The target is a DNA-binding GntR family transcriptional regulator from Plantibacter flavus.

Target sequence: MPLPSGDRPAQRRSLRCEAMDRLKTAILDGTILPGEALNDQDMQEWLQVSRTPIREALNDLSRSGLVEMAAQRYTRVVCADPRRHPATMQALGATLLAVASVSVPELTAPHRDKLVTLAADVAEATTGVEASATTSARARFSAALLESCPNAELVTAFAEALDGLNYRVHIARVADPSAPVEDAEAFYDFSRALLKLDDPAALMSLARAYNLRTSLSA

Starting minibinder sequence: SELSMREARQMVKEINAKHPDYSNEEKAQIIKERLPPEDLLVAAHALKFLNKGLTKDEAEEIVMGGV

Here is the predicted structure of the unmutated complex.
């Protein structure tokens, strides 16, 4: 079938990228559950692509921490892992701080205002368990921080990692509502520091929110 | 001591609970009467966040106007 006249796709996506995007969306919105097996034949039928781009997409998702591939015989969505949770929280905080170190000094007024609100939303969300990984306060804060980042190399390096880290923190909280999370007061302090145009204090508060000044016991 | 963002949001939640029918301007007047000038920016942001229908500039205008 010919393409509609006067309208061409701006860029044709590879089948690998399409498969990865659709799988990632289904994982992050809960359509595919933690621990659910990802069978090659079912994926081929669902996604309407051959095995090779599916395997490539699954490898991509494994590198970003959304999929677990066991050498023995299975590919599945990651499960909550209480033993790894402290390391996941530290990795999330370190990654956010790396992005923030570049984004925060360069914030436009609209981006600054958005982050002030979303940081306080993260603080408020720590008292409960949110229904969706994709709409969680944590996910919205991460996305806004990336959106404000003027360095495309950082965005490319960390966007996929942040999706995986946010997801694994989210499913850990779903599995255990008492699992450690961000320091609420530190996120309120980040919010206030940004509002007051005190970027150094904001960065120190973000580091504190994830206990980056203390060693992990692991 | 300066007003924290947590304290500002809590104050606005209290005002909303006690005066559910007040306009944003009426709520802003309570804030202005309660807080010193150096805390009004944080409180204006808390008002904007919790109460729909306000932009950042509008919230700052009604809380900080005349300061």
């Amino acid at each position: 079938m010919p393409l509609p006249s006067g309208d061409r796709p701006a860029q044709r996506r590879s089948l690998r990228c399409e498969a990865m995007d659709r799988l990632k969306t289904a994982i992050l919105d809960g359509t595919i559950l933690p621990g659910e097996a990802l069978n090659d034949q079912d994926m081929q039928e669902w996604l309407q692509v051959s095995r090779t781009p599916i395997r490539e997409a699954l490898n991509d998702l494994s590198r970003s921490g959304l999929v677990e591939m066991a050498a023995q015989r299975y590919t599945r969505v990651v499960c909550a892992d209480p033993r790894r949770h402290p390391a996941t929280m530290q990795a999330l905080g370190a990654t956010l701080l790396a992005v923030a170190s570049v984004s925060v000094p360069e914030l436009t007024a609209p981006h600054r205002d958005k982050l002030v609100t979303l940081a306080a939303d993260v603080a408020e969300a720590t008292t409960g368990v949110e229904a969706s990984a994709t709409t969680s306060a944590r996910a919205r804060f991460s996305a806004a921080l990336l959106e404000s980042c003027p360095n495309a190399e950082l965005v490319t390096a960390f966007a996929e990692a942040l999706d995986g880290l946010n997801y694994r923190v989210h499913i850990a909280r779903v599995a255990d509502p008492s699992a450690p999370v961000e320091d609420a007061e530190a996120f309120y302090d980040f919010s206030r520091a940004l509002l007051k145009l005190d970027d150094p204090a904001a960065l120190m508060s973000l580091a504190r929110a994830y206990n980056l000044r203390t060693s992990l016991s692991a | 001591s300066e007003l924290s963002m947590r304290e500002a949001r809590q104050m606005v939640k209290e005002i909303n609970a006690k005066h559910p029918d007040y306009s944003n301007e009426e709520k802003a007047q309570i804030i202005k009467e309660r807080l010193p000038p150096e805390d009004l920016l944080v409180a204006a942001h808390a008002l904007k966040f919790l109460n729909k229908g306000l932009t950042k500039d509008e919230a700052e205008e009604i809380v900080m106007g005349g300061v």

Every structure and binding outcome here comes from prediction, and nothing has been measured.

## Round 1: Leu41

Mutating the binder's Leu41 to Lys gives a design that ranks lower than the start. Leu41, on helix 3, rests against the target's Leu195, and with lysine there the binder can no longer be placed reliably. A charged side chain is probably a poor partner for that greasy spot. The starting design remains the current lead.

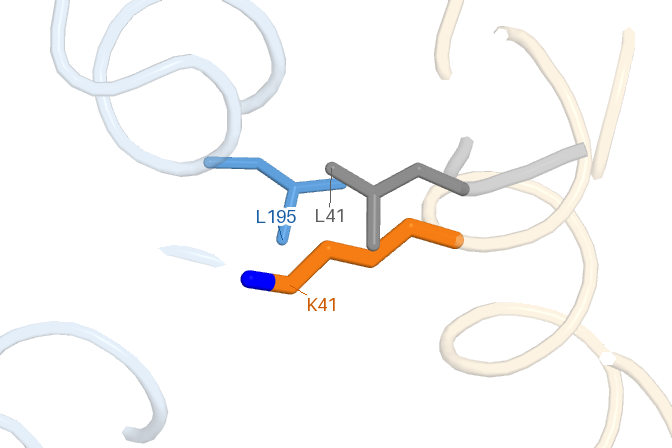
Binder Leu41 to Lys beside target Leu195, with the old side chain in gray, the new one in orange and the target residue in blue. Only one of the repeated predictions is pictured each time, with dashes for its possible hydrogen bonds; only those that persist from model to model count as bonds in the text.

## Round 2: Asn24

With Asn24 changed to Pro, the binder is predicted to bind better. Neither residue makes a lasting contact with the target from this helix 2 position, so the interface doesn't explain the gain. Proline restricts the backbone and may help hold the binder's own fold. The Pro24 design becomes the current lead.

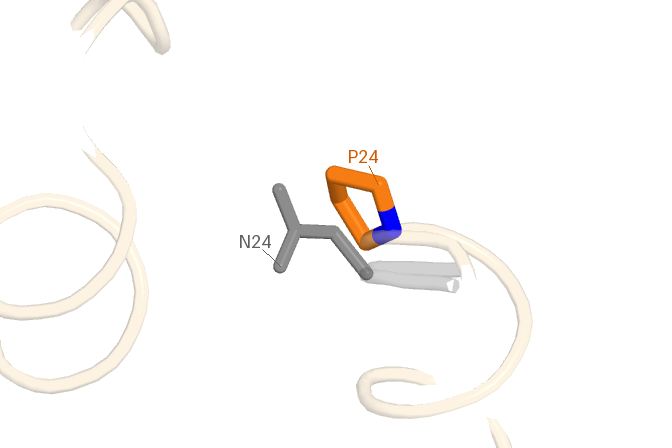
Binder Asn24 to Pro, with no target residue near enough to show.

## Round 3: His45

His45 to Gln, on the binder's helix 3, ranks lower and is dropped. Histidine lies against the target's Val116 and Leu195 and hydrogen bonds to its Thr117. Glutamine, polar and of similar reach, does the same, so the contacts leave the loss unexplained.

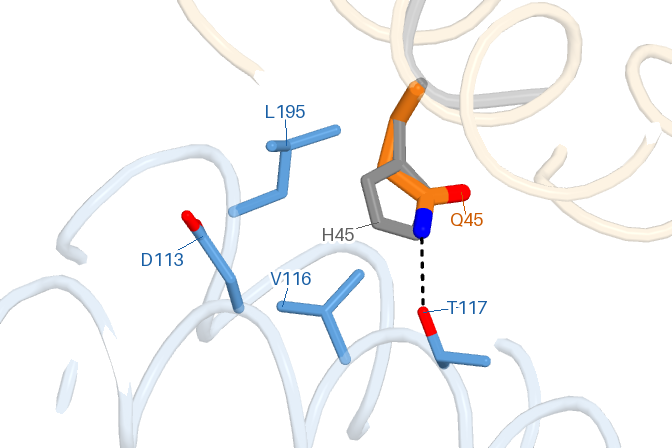
Binder His45 to Gln among target Asp113, Val116, Thr117 and Leu195.

## Round 4: Arg6

Changing the binder's Arg6 to Ile makes predicted binding far worse. From helix 1, arginine forms a salt bridge with the target's Glu185 and leans on its Tyr188. Isoleucine has neither the charge nor the reach, which may be why the variant finds no dependable position on the target.

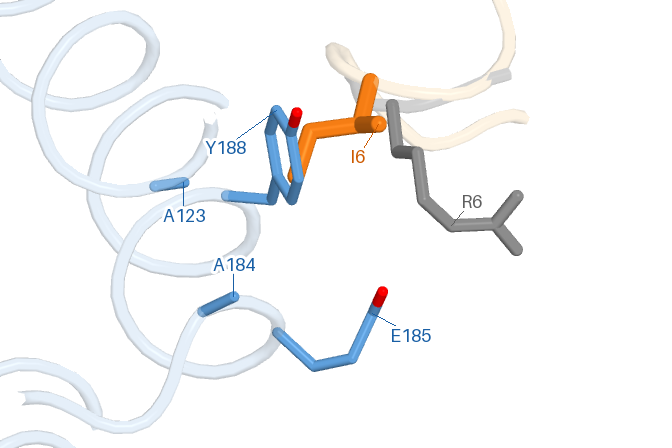
Binder Arg6 to Ile, overlaid on the earlier design's pose, near target Ala123, Ala184, Glu185 and Tyr188.

## Round 5: His45 and Lys52

Together, His45 to Gln and Lys52 to Pro rank far below the current lead. The binder's Lys52 sits in a loop with no persistent target contact, yet the placement of the whole binder becomes uncertain. Gln45 alone preserves the contacts with target Val116, Thr117 and Leu195, so the added proline may distort the loop, though it is not tested by itself.

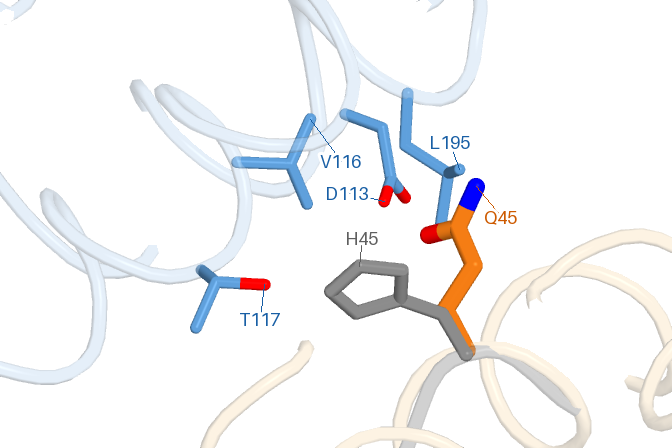
Binder His45 to Gln, superimposed on the earlier design's pose, with target Asp113, Val116, Thr117 and Leu195.

## Round 6: Arg9

Arg9 to Tyr, on the binder's helix 1, leaves the ranking about the same. Arginine makes salt bridges with the target's Asp121 and Glu124, hydrogen bonds to the backbone of its Thr117 and touches its Ala120. Tyrosine gives up those polar links and lays its ring against Ala120 and Glu124.

Elsewhere, binder Lys56 gains a salt bridge with target Asp113. Binder Glu2 stops packing against target Arg192, and hydrogen bonds vanish between binder Glu38 and target Lys196 and between binder His45 and target Thr117. The gains and losses seem to cancel, and the current lead keeps arginine.

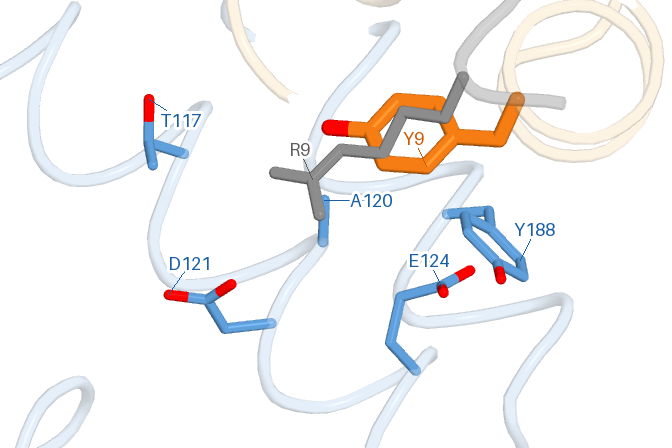
Binder Arg9 to Tyr facing target Thr117, Ala120, Asp121, Glu124 and Tyr188.

## Round 7: Leu41 and His45

A binder carrying both Leu41 to Lys and His45 to Leu is predicted to bind far worse. Both original residues touch the target's Leu195, and the variant has no clear binding arrangement. Lysine again brings charge to a nonpolar contact, while leucine cannot make histidine's hydrogen bond to target Thr117. Both mutations could contribute.

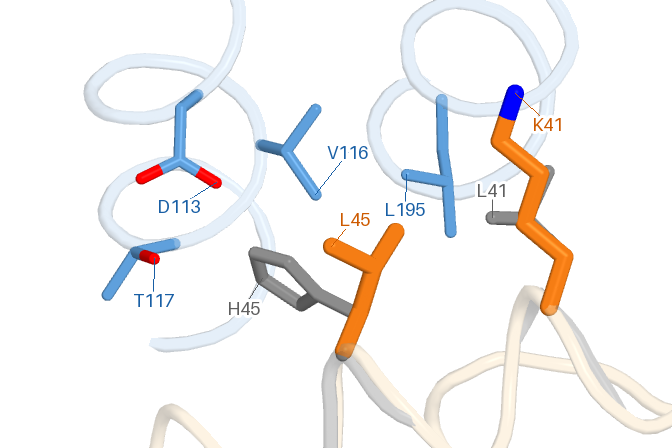
Binder Leu41 to Lys and His45 to Leu, overlaid on the earlier design's pose, with target Asp113, Val116, Thr117 and Leu195.

## Round 8: Leu3 and Leu41

Pairing Leu3 to Thr with Leu41 to Val sends the binder far lower in the ranking. Leu3, in its opening loop, makes a backbone hydrogen bond to target Arg192, and Leu41 meets target Leu195. The variant's placement is too doubtful to read new contacts from. Both replacements are shorter and branch close to the backbone, which may spoil the fit, but their effects can't be separated.

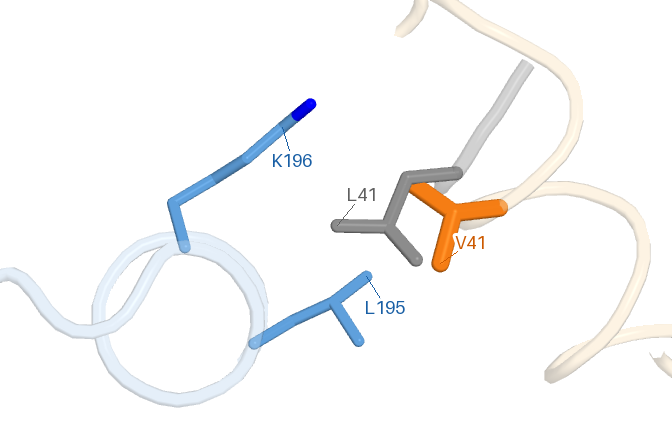
Binder Leu41 to Val next to target Leu195 and Lys196.

## Round 9: Glu2 and Ser4

Glu2 to Pro plus Ser4 to Asn, both in the binder's opening loop, also ranks far lower. Glu2 lies along the target's Arg192 and forms a salt bridge with it, while Ser4 only grazes it. After the mutations, the prediction settles on no convincing complex. Proline removes the charge and could reshape the loop, although asparagine may share the blame.

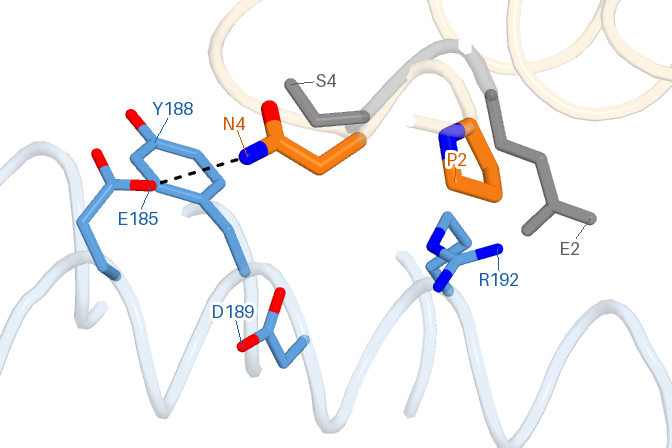
Binder Glu2 to Pro and Ser4 to Asn near target Glu185, Tyr188, Asp189 and Arg192.

## Round 10: Glu2

Predicted binding is worse when the binder's Glu2 is mutated to Lys. The salt bridge and packing with target Arg192 give way to a glancing touch. Putting a positive side chain beside a positive target residue is the likely cost.

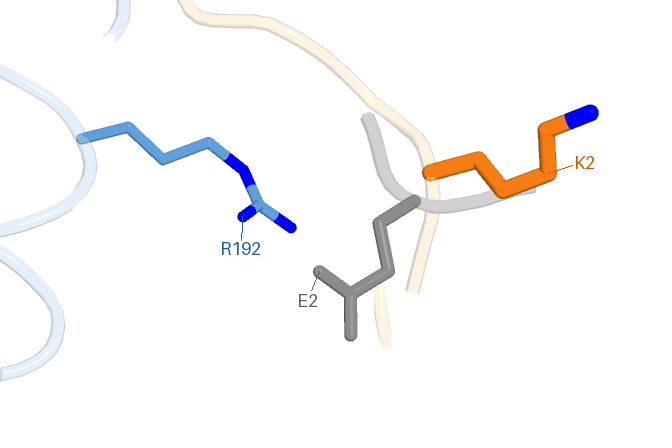
Binder Glu2 to Lys alongside target Arg192.

## Round 11: Leu3

Leu3 to Gln ranks far below the current lead. The binder's Leu3 hydrogen bonds to target Arg192 through its backbone, which glutamine could do in principle, yet the variant can't be positioned with confidence. Perhaps the leucine side chain helps hold the loop in shape.

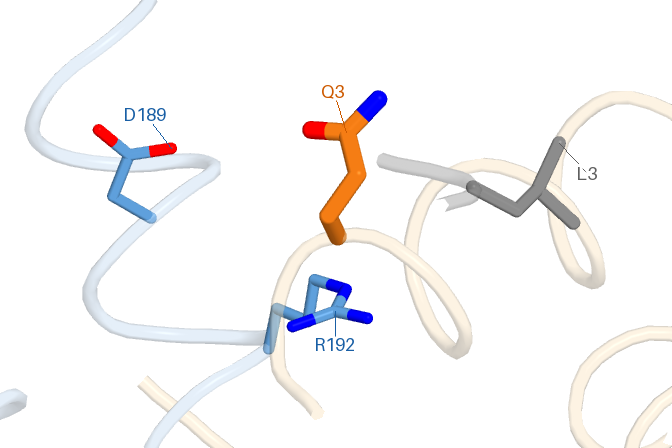
Binder Leu3 to Gln, superimposed on the earlier design's pose, near target Asp189 and Arg192.

## Round 12: Leu3 again

The binder with Leu3 changed to Ala is likewise predicted to bind far worse. Its placement is again uncertain, leaving the backbone bond to target Arg192 in doubt. Since small, nonpolar alanine and larger, polar glutamine both fall short, the loop may need leucine's combination of bulk and greasiness.

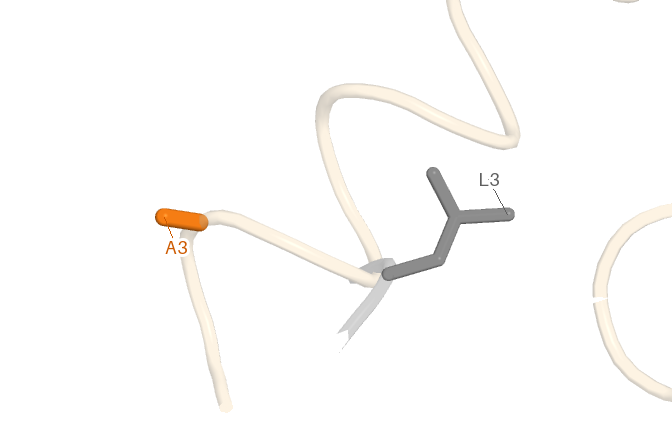
Binder Leu3 to Ala, overlaid on the earlier design's pose, with no target residue close enough to draw.

## Round 13: Arg9 and Phe49

Combining Arg9 to Tyr with Phe49 to Asp ranks the binder far higher. Tyr9 again trades arginine's polar links for packing against target Ala120 and Glu124. On binder helix 3, Phe49 rests against target Thr117 and Asp121, whereas Asp49 stays against Thr117 and hydrogen bonds to it. Binder Lys48 also gains a hydrogen bond to that threonine, and binder Lys56 a salt bridge with target Asp113. Binder Glu2 loses its packing and salt bridge with target Arg192.

Tyr9 alone makes little difference, so the gain points to Asp49, at least in tyrosine's company. A small polar side chain plausibly suits the threonine's hydroxyl better than a phenyl ring does. Both mutations join Pro24 in the current lead.

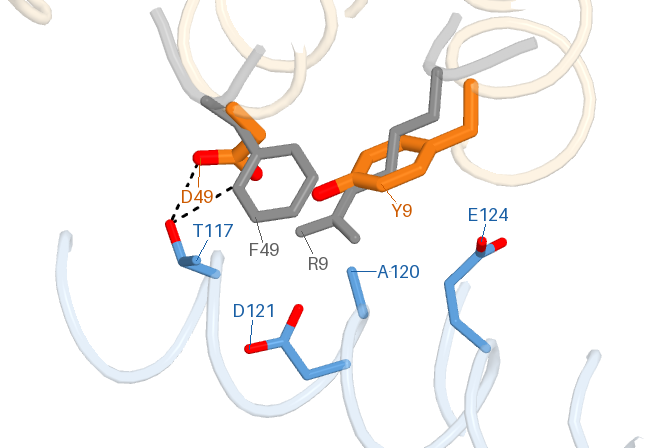
Binder Arg9 to Tyr and Phe49 to Asp opposite target Thr117, Ala120, Asp121 and Glu124.

## Round 14: His45 again

His45 to Gln now gives a binder that is predicted to bind better. Glutamine keeps histidine's contacts with target Val116 and Leu195 but drops the hydrogen bond to target Thr117. Binder Tyr9 gains contact with target Tyr188, while binder Val42 loses touch with target Leu195.

The same mutation ranks lower in round 3, so its surroundings matter. With the binder's Lys48 and Asp49 now bonding to the threonine, position 45 may be free to settle differently. Gln45 is carried forward.

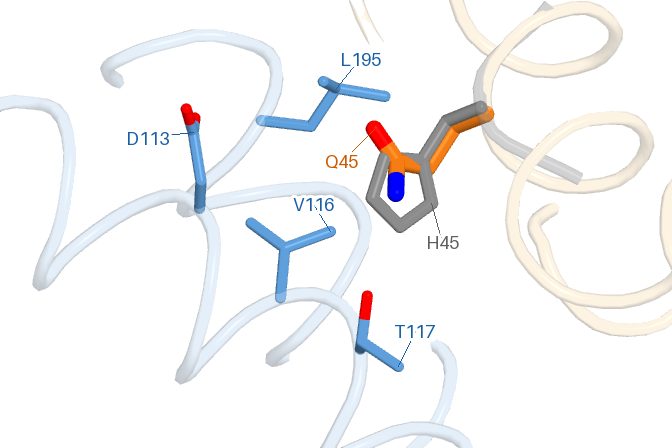
Binder His45 to Gln surrounded by target Asp113, Val116, Thr117 and Leu195.

## Round 15: Ser4

Mutating the binder's Ser4 to Tyr puts it far below the current lead. Serine just brushes the target's Glu185 and Arg192, and tyrosine brushes only Arg192. Farther along, binder Tyr9 loses its contact with target Tyr188. The bulky ring may nudge helix 1 out of position, though such small contact changes hardly account for so large a drop.

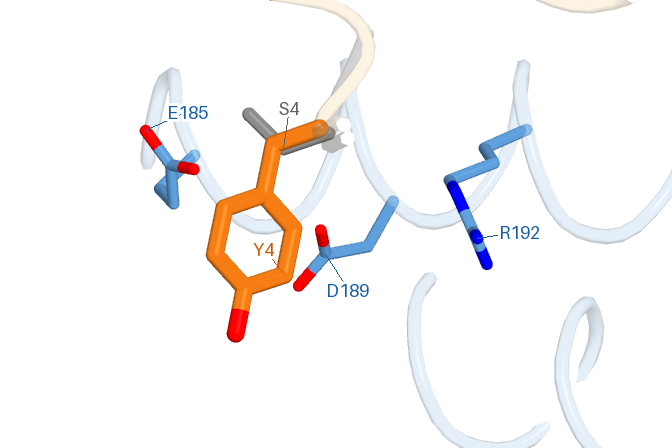
Binder Ser4 to Tyr beside target Glu185, Asp189 and Arg192.

## Round 16: Tyr9 and Glu38

With Tyr9 to Phe and Glu38 to Met, the binder is predicted to bind far worse. Phenylalanine meets target Ala120, Glu124 and Tyr188 just as tyrosine does, and on helix 3 methionine, like glutamate, only skims target Lys196. The lost hydroxyl or the lost negative charge could matter, but the contacts don't explain the result, and neither mutation is tested alone.

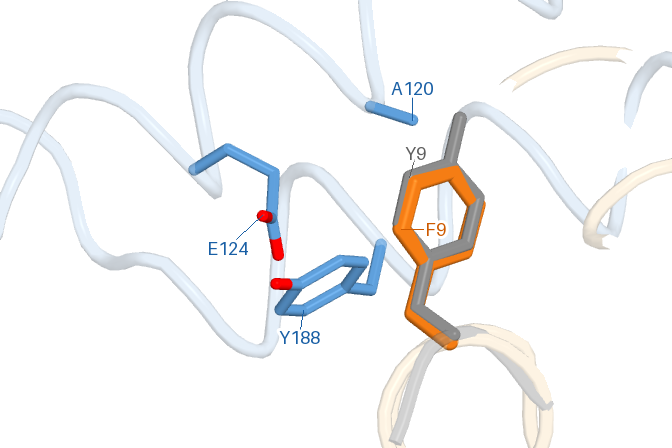
Binder Tyr9 to Phe against target Ala120, Glu124 and Tyr188.

## What this target wants

The best design is the one from round 14, carrying Arg9 to Tyr, Asn24 to Pro, His45 to Gln and Phe49 to Asp. It ranks far higher than the start, and its interface is predicted with confidence.

Final binder sequence: SELSMREAYQMVKEINAKHPDYSPEEKAQIIKERLPPEDLLVAAQALKDLNKGLTKDEAEEIVMGGV

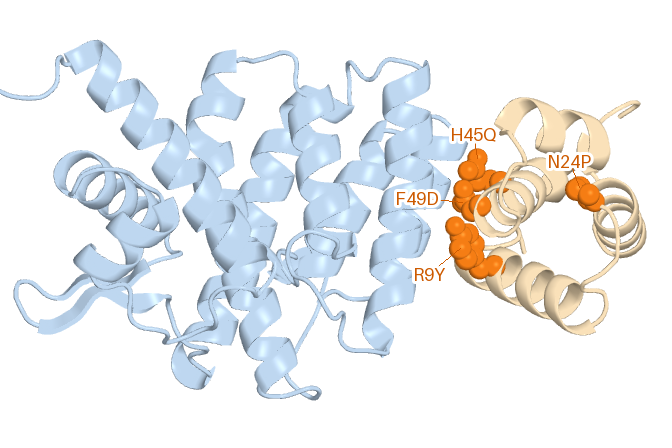
The whole final complex, with the target in pale blue, the binder in pale orange and the side chains that differ from the start as orange spheres.

On the binder's helix 1, the predictions favor a long, positive Arg6 facing target Glu185 and Tyr188. Binder position 9 accepts arginine or tyrosine, and in the best design tyrosine spans target Ala120, Glu124 and Tyr188. Binder Met5 lies against target Tyr188, Ser191 and Arg192, and binder Lys13 pairs with target Glu124, though neither is tested by mutation.

On helix 3, the predictions favor nonpolar Leu41 against target Leu195, and the binder's polar Lys48 and Asp49 hydrogen bonding to target Thr117. Binder Gln45 covers target Val116 and Leu195, but beats histidine only once Tyr9 and Asp49 are present. Binder Lys56 extends the interface to target Asp113, and Pro24 helps from outside it.

In the binder's opening loop, beside target Arg192, the predictions favor a bulky, nonpolar Leu3 and a small Ser4. The binder's Glu2 salt bridge appears dispensable, but lysine there ranks lower. The predictions also argue against a small or polar residue at binder position 3, a large ring at 4, a short nonpolar side chain at 6 and lysine at 41. Pro52, and Phe9 with Met38, deserve caution too, although they are seen only in paired mutations.